Reading side-chain swaps in a nanobody against a ribosome-associated protein

The starting design is a nanobody (VHH) that sits against a helix and the neighbouring loops of its target, a ribosome-associated protein from Peptococcaceae. Nothing here has been measured: the structures and all effects on binding are computed predictions.

Target sequence: MTEKIRVPFRVKVQSEIRLDQFLKWANVSGSGGQSKMMIQSGMVKVNHVVETRRGKMLKDNDLVEVEGAGSFLVCQEV

Starting nanobody: QVQLQESGGGLVEAGGSLRLSCLGSGLDIRYFIMGWFRQAPGKEREFVASISSSGGTTNYADSVKGRFTISRDNAKNTVYLQMSSLKPEDTAVYYCAGLSARRSPVWGQGTQVTVSS

Predicted complex (target, then binder):
Amino acid sequence: MTEKIRVPFRVKVQSEIRLDQFLKWANVSGSGGQSKMMIQSGMVKVNHVVETRRGKMLKDNDLVEVEGAGSFLVCQEV
Amino acid sequence: QVQLQESGGGLVEAGGSLRLSCLGSGLDIRYFIMGWFRQAPGKEREFVASISSSGGTTNYADSVKGRFTISRDNAKNTVYLQMSSLKPEDTAVYYCAGLSARRSPVWGQGTQVTVSS
């Protein structure tokens, strides 16, 4: 399989945001409950490491990867 | 329209074992992260175990690590949950789920597991 460089979707957020909130904000999930299930099931990586904690606080420039949906770059606005 | 069918539940003594099965009767499980969830009376549904679409990665709730094993058999379009060293606290309805991004989860009907002390 040919490796491709993919540019992550840039997602603007107003402040610090929890991983579960981020997935809903980025329209990757439809609810907090769905976000929880996705995170607990190992669908989500933060900075290339599987993250199973729904309350993980995301920082500016964190890379969120979601199986089947692509990569999302956290862009914190101040 | 049933897409996932659980089986293998029942009554078992503490310390015993059960194997749950989840047949993808209307769903090709190869394209989904497959998971097991459980719900005890009066409690919210909780995560138990998951297995990636490739089969290479598994995750477990802390309460079941070392006792439960999730696996998949693509030839039979089936996911399994091998449960051992069962405790009364494991008593619940167990649900199979197919998970993918941007789509609602696909749920099975559930199978009751009752662990007697």
């Amino acid at each position: 399989m040919t490796e491709k460089i993919r540019v992550p979707f840039r997602v603007k957020v107003q402040s610090e945001i929890r991983l579960d909130q981020f997935l809903k904000w980025a329209n990757v999930s439809g609810s907090g409950g769905q976000s929880k299930m996705m995170i607990q099931s190992g669908m989500v990586k933060v900075n290339h490491v599987v993250e199973t904690r729904r309350g993980k606080m995301l920082k500016d420039n964190d890379l969120v990867e979601v199986e089947g949906a692509g990569s999302f770059l956290v862009c914190q606005e101040v | 329209q049933v897409q996932l069918q659980e089986s293998g539940g029942g009554l078992v003594e503490a310390g015993g074992s059960l194997r749950l099965s989840c047949l993808g009767s209307g769903l090709d499980i190869r394209y989904f992260i497959m998971g097991w969830f459980r719900q005890a009376p009066g409690k919210e549904r909780e995560f138990v175990a998951s297995i990636s679409s490739s089969g290479g990665t598994t995750n477990y709730a802390d309460s079941v690590k070392g006792r439960f094993t999730i696996s998949r058999d693509n030839a039979k379009n089936t996911v399994y949950l091998q449960m051992s060293s069962l405790k009364p606290e494991d008593t619940a309805v167990y649900y199979c789920a197919g998970l993918s991004a941007r789509r609602s989860p696909v749920w099975g009907q559930g199978t009751q597991v009752t662990v007697s002390s």

Numbering runs sequentially along each chain and follows no antibody scheme. The nanobody's framework residues F37 and W107, with P105 of CDR3, gather around M37 on the target helix. Framework F47 rests against target Q40 and S41, and S50 of CDR2 hydrogen-bonds to the S41 backbone. I33 of CDR1 lies against target M43 and E67. In CDR3, A101 and R102 meet target A69, while the backbones of R102 and R103 hydrogen-bond to the target's V28 backbone and Q34, respectively. Every swap is in the nanobody, and each variant is built on and compared with the baseline, meaning the best design so far.

Does S53M impair binding? No, predicted binding stays about the same, and the baseline is unchanged. In CDR2, serine only grazes target E67, whereas the longer methionine lies against it, but this added contact brings no clear benefit.

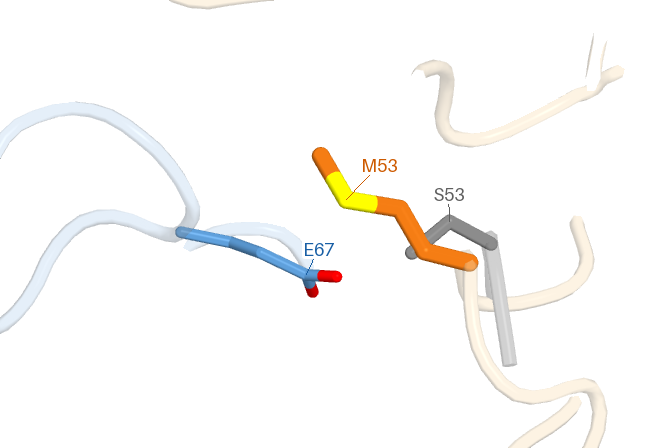
S53M beside target E67, with the old side chain in gray, the new one in orange and the target in blue. Here and below, any dashes link polar atoms that lie close in one sampled model; the description keeps to bonds found in a majority of the models.

Does A101G/P105D push affinity up or down? Down, by prediction. These CDR3 residues normally contact target A69 and M37, respectively, and the variant cannot be placed reliably on the target. Glycine may loosen the loop and aspartate may sit poorly beside methionine, but their effects cannot be separated.

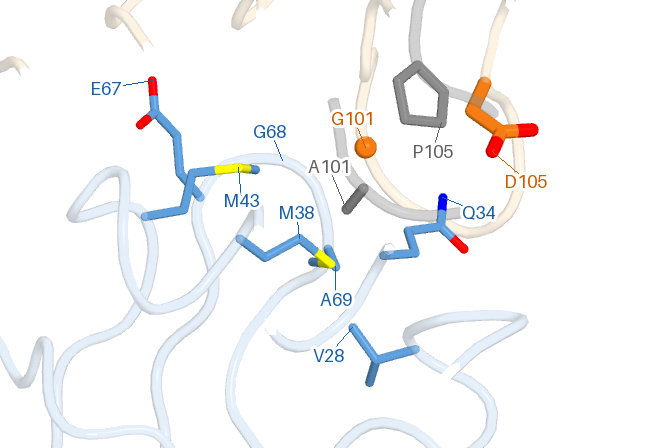
A101G/P105D, with target residues including Q34, M38 and A69.

Is S53M/S104P deleterious to binding? No, it is predicted to be advantageous, and it becomes the baseline. M53 again lies against target E67 and now also hydrogen-bonds to it through its own backbone. Position 104 in CDR3 only brushes target Q34 before and after. Since S53M alone is neutral, the proline seems to matter, by itself or in combination, perhaps because it stiffens the loop.

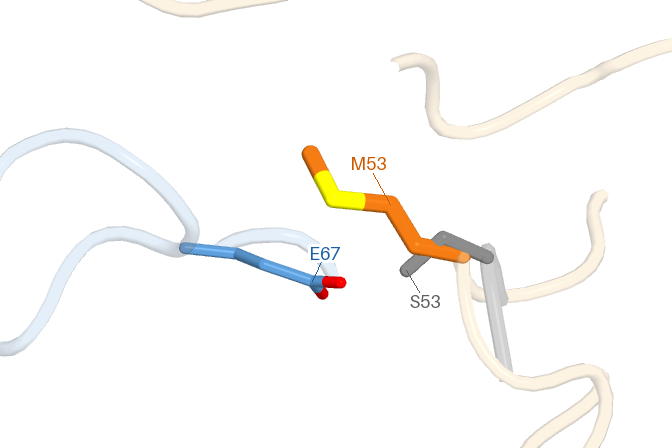
S53M beside target E67.

Is the S100N version a better binder than the baseline? No, it is expected to be a poorer one. This CDR3 serine lightly touches target Q34 and M43, and asparagine keeps only the Q34 contact. Nanobody R102 gains a hydrogen bond to the backbone of target N27, so the contacts do not readily explain the decline.

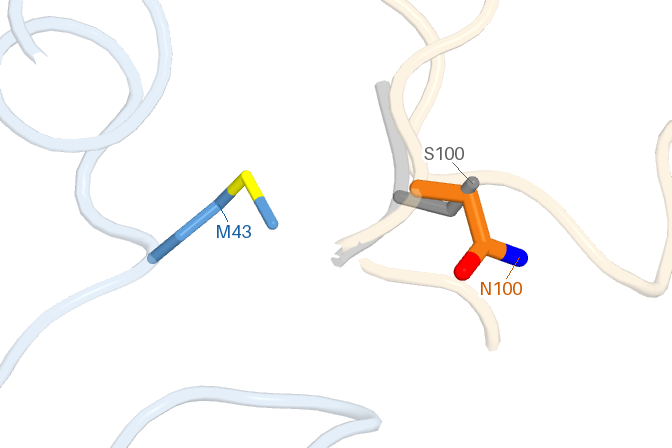
S100N near target M43.

Say we put P105H into the nanobody: gain, loss or no real change? A large predicted loss. The baseline's proline rests against target Q34 and M37, and with histidine no dependable binding arrangement emerges. The larger, more polar ring may fit the helix badly, and proline's restraint on the backbone is gone.

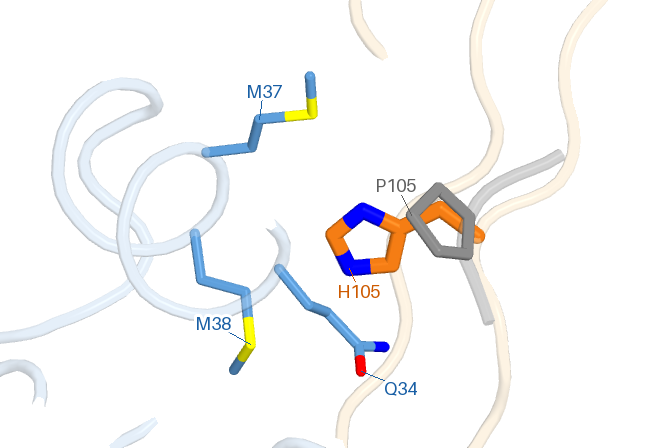
P105H with target Q34, M37 and M38.

Does L99F impair binding? Yes, computed binding is severely impaired. Leucine in CDR3 contacts target M37, while the variant's position on the target is uncertain. Both side chains are hydrophobic, so the likely trouble is the size and rigidity of the aromatic ring.

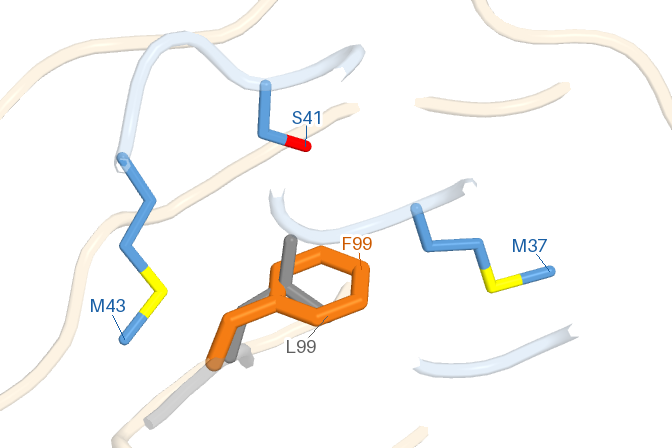
L99F with target M37, S41 and M43.

Which way does R102I/R103L move affinity? Far down, in the prediction. These CDR3 arginines make backbone hydrogen bonds to target V28 and Q34, and the variant has no reliable placement. Backbone bonds can in principle survive a swap, but two hydrophobic replacements may change the loop shape that presents them. Neither swap can be blamed individually.

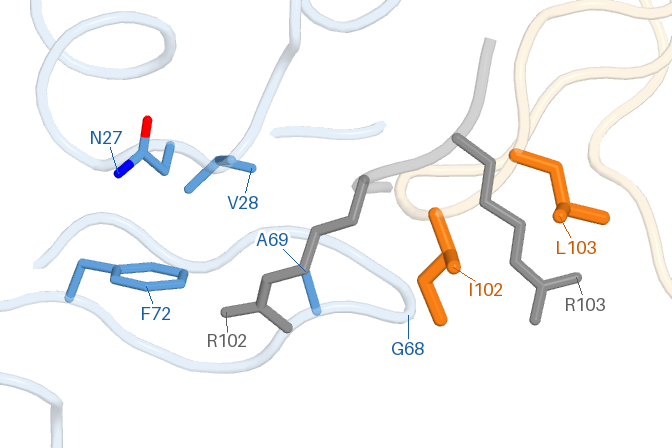
R102I/R103L with target N27, V28, G68, A69 and F72.

Is R102K deleterious? Yes, modelled binding weakens. Lysine keeps the positive charge, the backbone hydrogen bond and the packing with target V28, and nanobody N59 even gains a bond to the backbone of target S41. The contacts leave the loss unexplained, though arginine's broad, flat tip may suit this surface better.

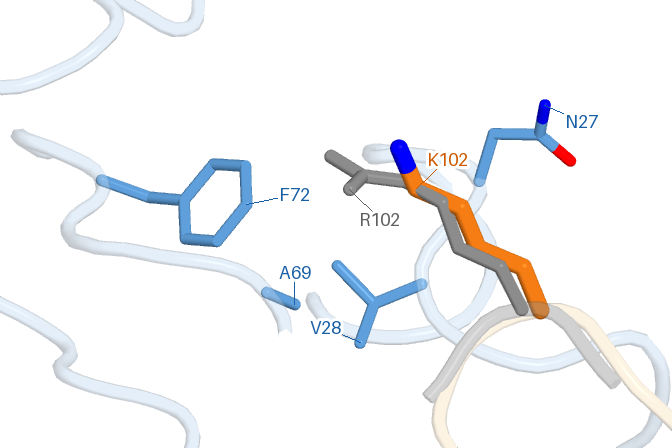
R102K with target N27, V28, A69 and F72.

Does the N59R version bind better than the baseline? Yes, it is predicted to, and the swap is carried forward. The CDR2 asparagine skims target Q40, S41, G42, V50 and T52, whereas arginine settles against target V50. Its greater reach plausibly turns a loose edge of the interface into a useful contact.

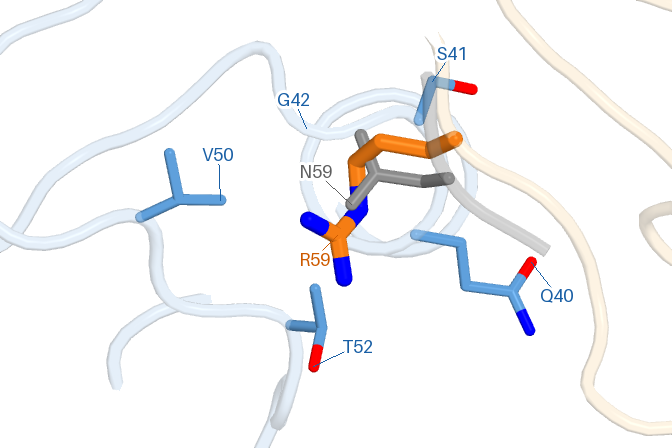
N59R with target Q40, S41, G42, V50 and T52.

Suppose we introduce P105M: does binding gain, lose or hold? The prediction is a loss. Methionine preserves the contacts with target Q34 and M37, and nanobody L99 picks up target M38. With the packing retained, the missing ingredient may be the shape that proline imposes on CDR3.

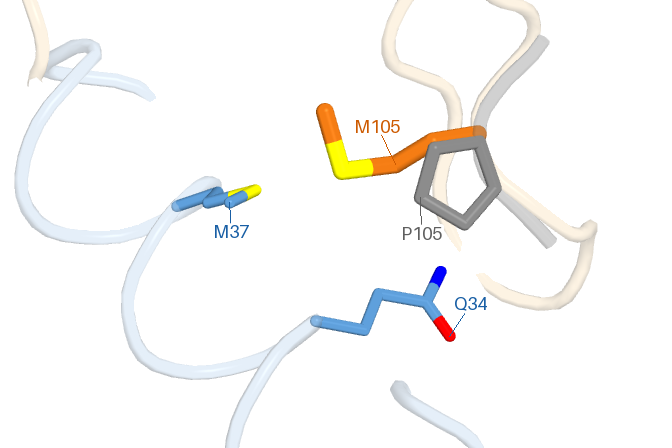
P105M with target Q34 and M37.

Does S50T/A101W impair binding? Yes, predicted binding falls sharply. In the baseline, S50 hydrogen-bonds to the backbone of target S41, and A101 sits just within reach of target V28, M38, M43, V66 and A69. The variant finds no convincing fit. Tryptophan may overfill the space around alanine, although threonine's extra methyl group could also interfere.

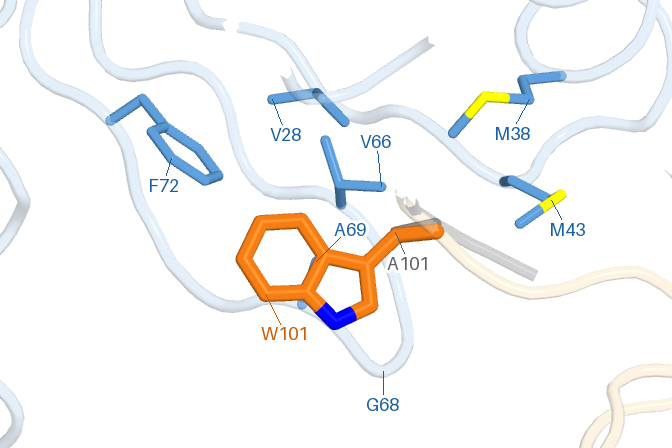
A101W among target residues including V28, M38, M43, V66 and A69.

Would you expect L99T/R102N to raise or lower affinity? It greatly lowers the computed affinity. The original residues lie against target M37 and V28, respectively, and the variant cannot be positioned with confidence. Shorter polar side chains probably cover these nonpolar residues poorly, though each swap's share is unknown.

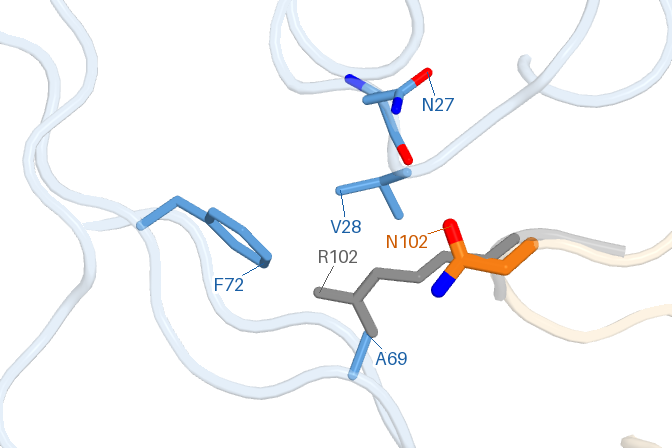
R102N with target N27, V28, A69 and F72.

Is S52L/L99I harmful to binding? No, it is predicted to help, and both swaps join the baseline. In CDR2, leucine rests against target E67, which serine hardly reaches. In CDR3, isoleucine keeps target M37 and adds M38, while the neighbouring S100 gains a backbone hydrogen bond to target Q34. Fuller packing in either loop, or both, could account for the gain.

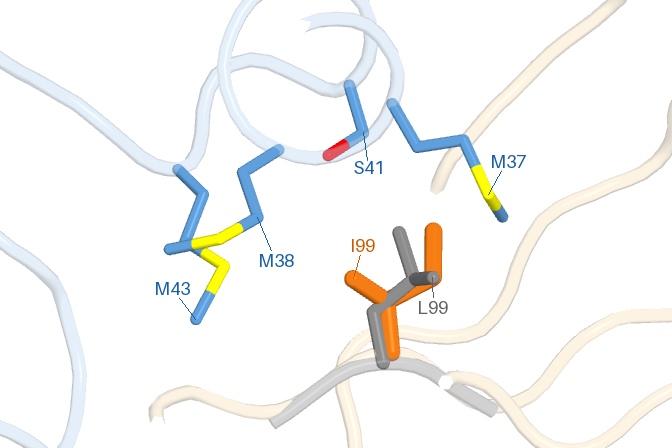
L99I with target M37, M38, S41 and M43.

Is the L52E/I99V version a better binder than the baseline? No, it is modelled as a far poorer one. Glutamate replaces leucine's packing with a negative charge close to target E67, which probably repels it. Nanobody M53 loses its hydrogen bond to E67, and R59 gives up the baseline's bond to the target Q40 backbone while gaining contact with target V50. Valine still touches target M37 and M38.

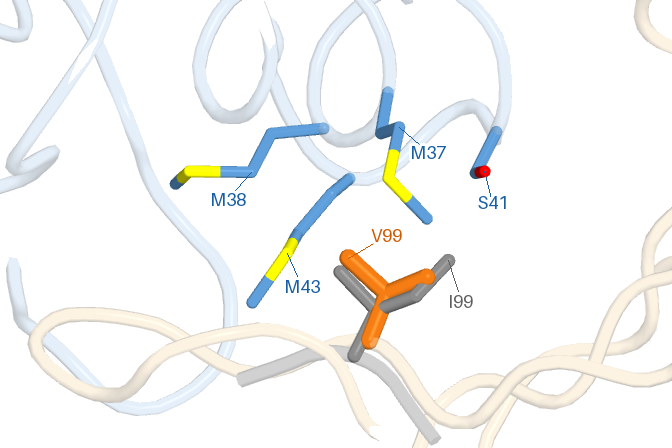
I99V with target M37, M38, S41 and M43.

Say we make I99V alone: gain, loss or no real change? A predicted loss. Valine contacts target M37 and M38 as isoleucine does, but with one carbon fewer it presumably fills the space less well. The drop is smaller than for L52E/I99V, suggesting that the glutamate does additional harm.

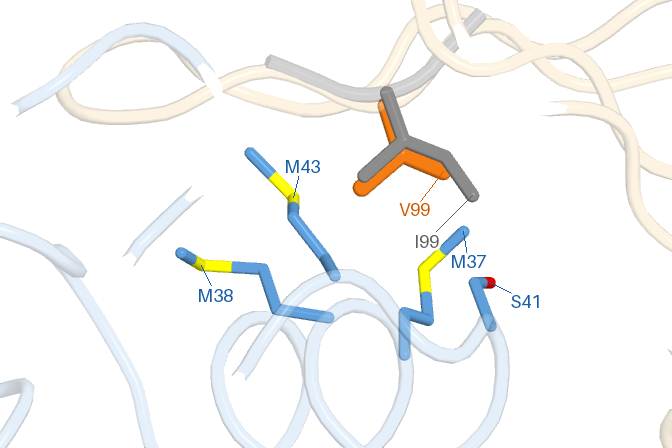
I99V beside target M37, M38, S41 and M43.

Does R102S impair binding? Yes, and the predicted damage is large. Serine retains the backbone hydrogen bond with target V28 but loses the packing against it. Together with the lysine result, this suggests that a long side chain matters here and that arginine offers something beyond length and charge.

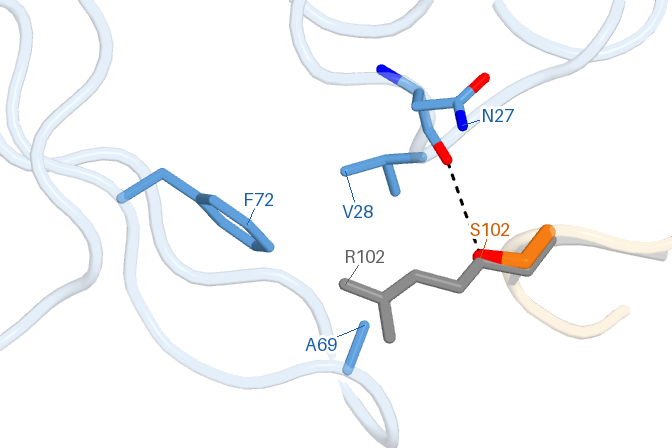
R102S with target N27, V28, A69 and F72.

Does I33A send affinity up or down? Up, by prediction, and the swap is kept. In CDR1, alanine gives up isoleucine's contact with target E67 but stays against M43. Meanwhile, nanobody L52 gains target G42 and M43, and I99 also reaches M43. Trimming one side chain appears to let its neighbours close in on the target.

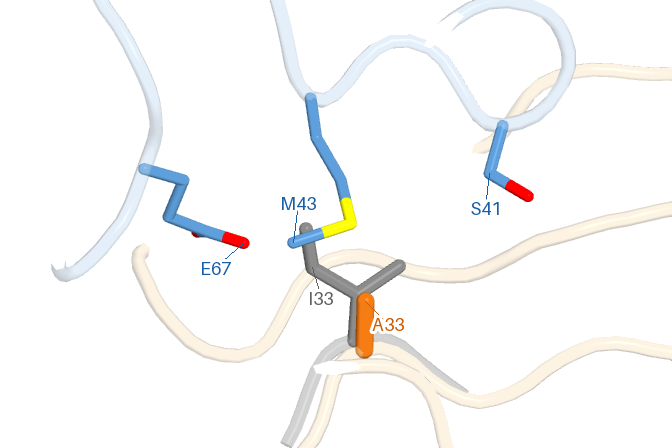
I33A with target S41, M43 and E67.

Is S50Q/P105Y deleterious? Yes, strongly so in the prediction. The swaps replace the serine bonded to the target S41 backbone and the proline against target Q34 and M37, and no trustworthy complex results. Both replacements are larger and may crowd the helix, so either could be responsible.

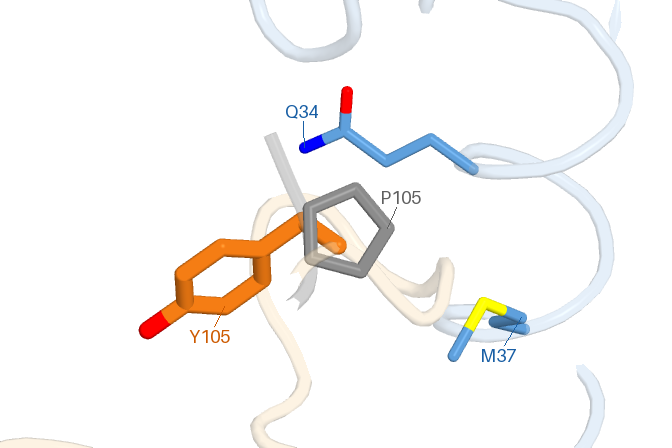
P105Y, with the variant laid onto the earlier design's pose, beside target Q34 and M37.

Is the R59L version a better binder than the baseline? No, the two are predicted to be on par, and arginine stays. R59 now hydrogen-bonds to the backbone of target Q40 and leans on target T52, whereas leucine only skims the target's Q40, S41, G42 and T52. The contacts do not explain why losing these interactions costs so little.

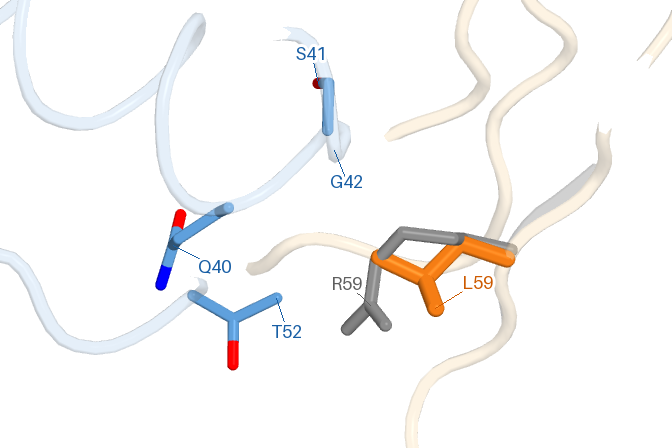
R59L with target Q40, S41, G42 and T52.

The best design overall carries I33A/S52L/S53M/N59R/L99I/S104P. It is predicted to bind far better than the starting nanobody, and its interface is modelled with confidence.

Final nanobody: QVQLQESGGGLVEAGGSLRLSCLGSGLDIRYFAMGWFRQAPGKEREFVASILMSGGTTRYADSVKGRFTISRDNAKNTVYLQMSSLKPEDTAVYYCAGISARRPPVWGQGTQVTVSS

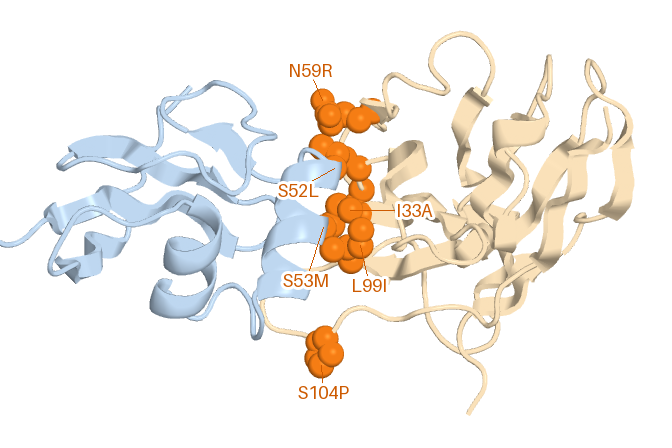
The whole final complex, with the target in pale blue, the nanobody in pale orange and the side chains that differ from the start as orange spheres.

Against this target, the predictions favor closely fitted nonpolar cover for its methionines M37, M38 and M43. Nanobody F37, P105 and W107 surround M37, and I99 spans all three. Position 99 does best with a medium aliphatic side chain, as valine seems too small and phenylalanine too bulky. A small residue at nanobody position 33 appears to leave room for L52 and I99 to reach target M43.

In CDR3, the predictions favor keeping the backbone hydrogen bonds from S100 and R103 to target Q34 and from R102 to target V28. Every variant that replaces R102 or P105 fares worse, while proline at 104 helps in the company of M53.

In CDR2, they favor leucine at 52 and methionine at 53 against target E67, each adopted as part of a pair, with M53 and S54 supplying hydrogen bonds to that glutamate. Nanobody S50 and framework F47 hold the region around target S41, and position 59 accepts either arginine or leucine. The changes to avoid, on these predictions, are a negative charge beside target E67, a shorter side chain at 102, the loss of proline at 105 and, less certainly because they appear only in paired swaps, added bulk at nanobody positions 50 and 101.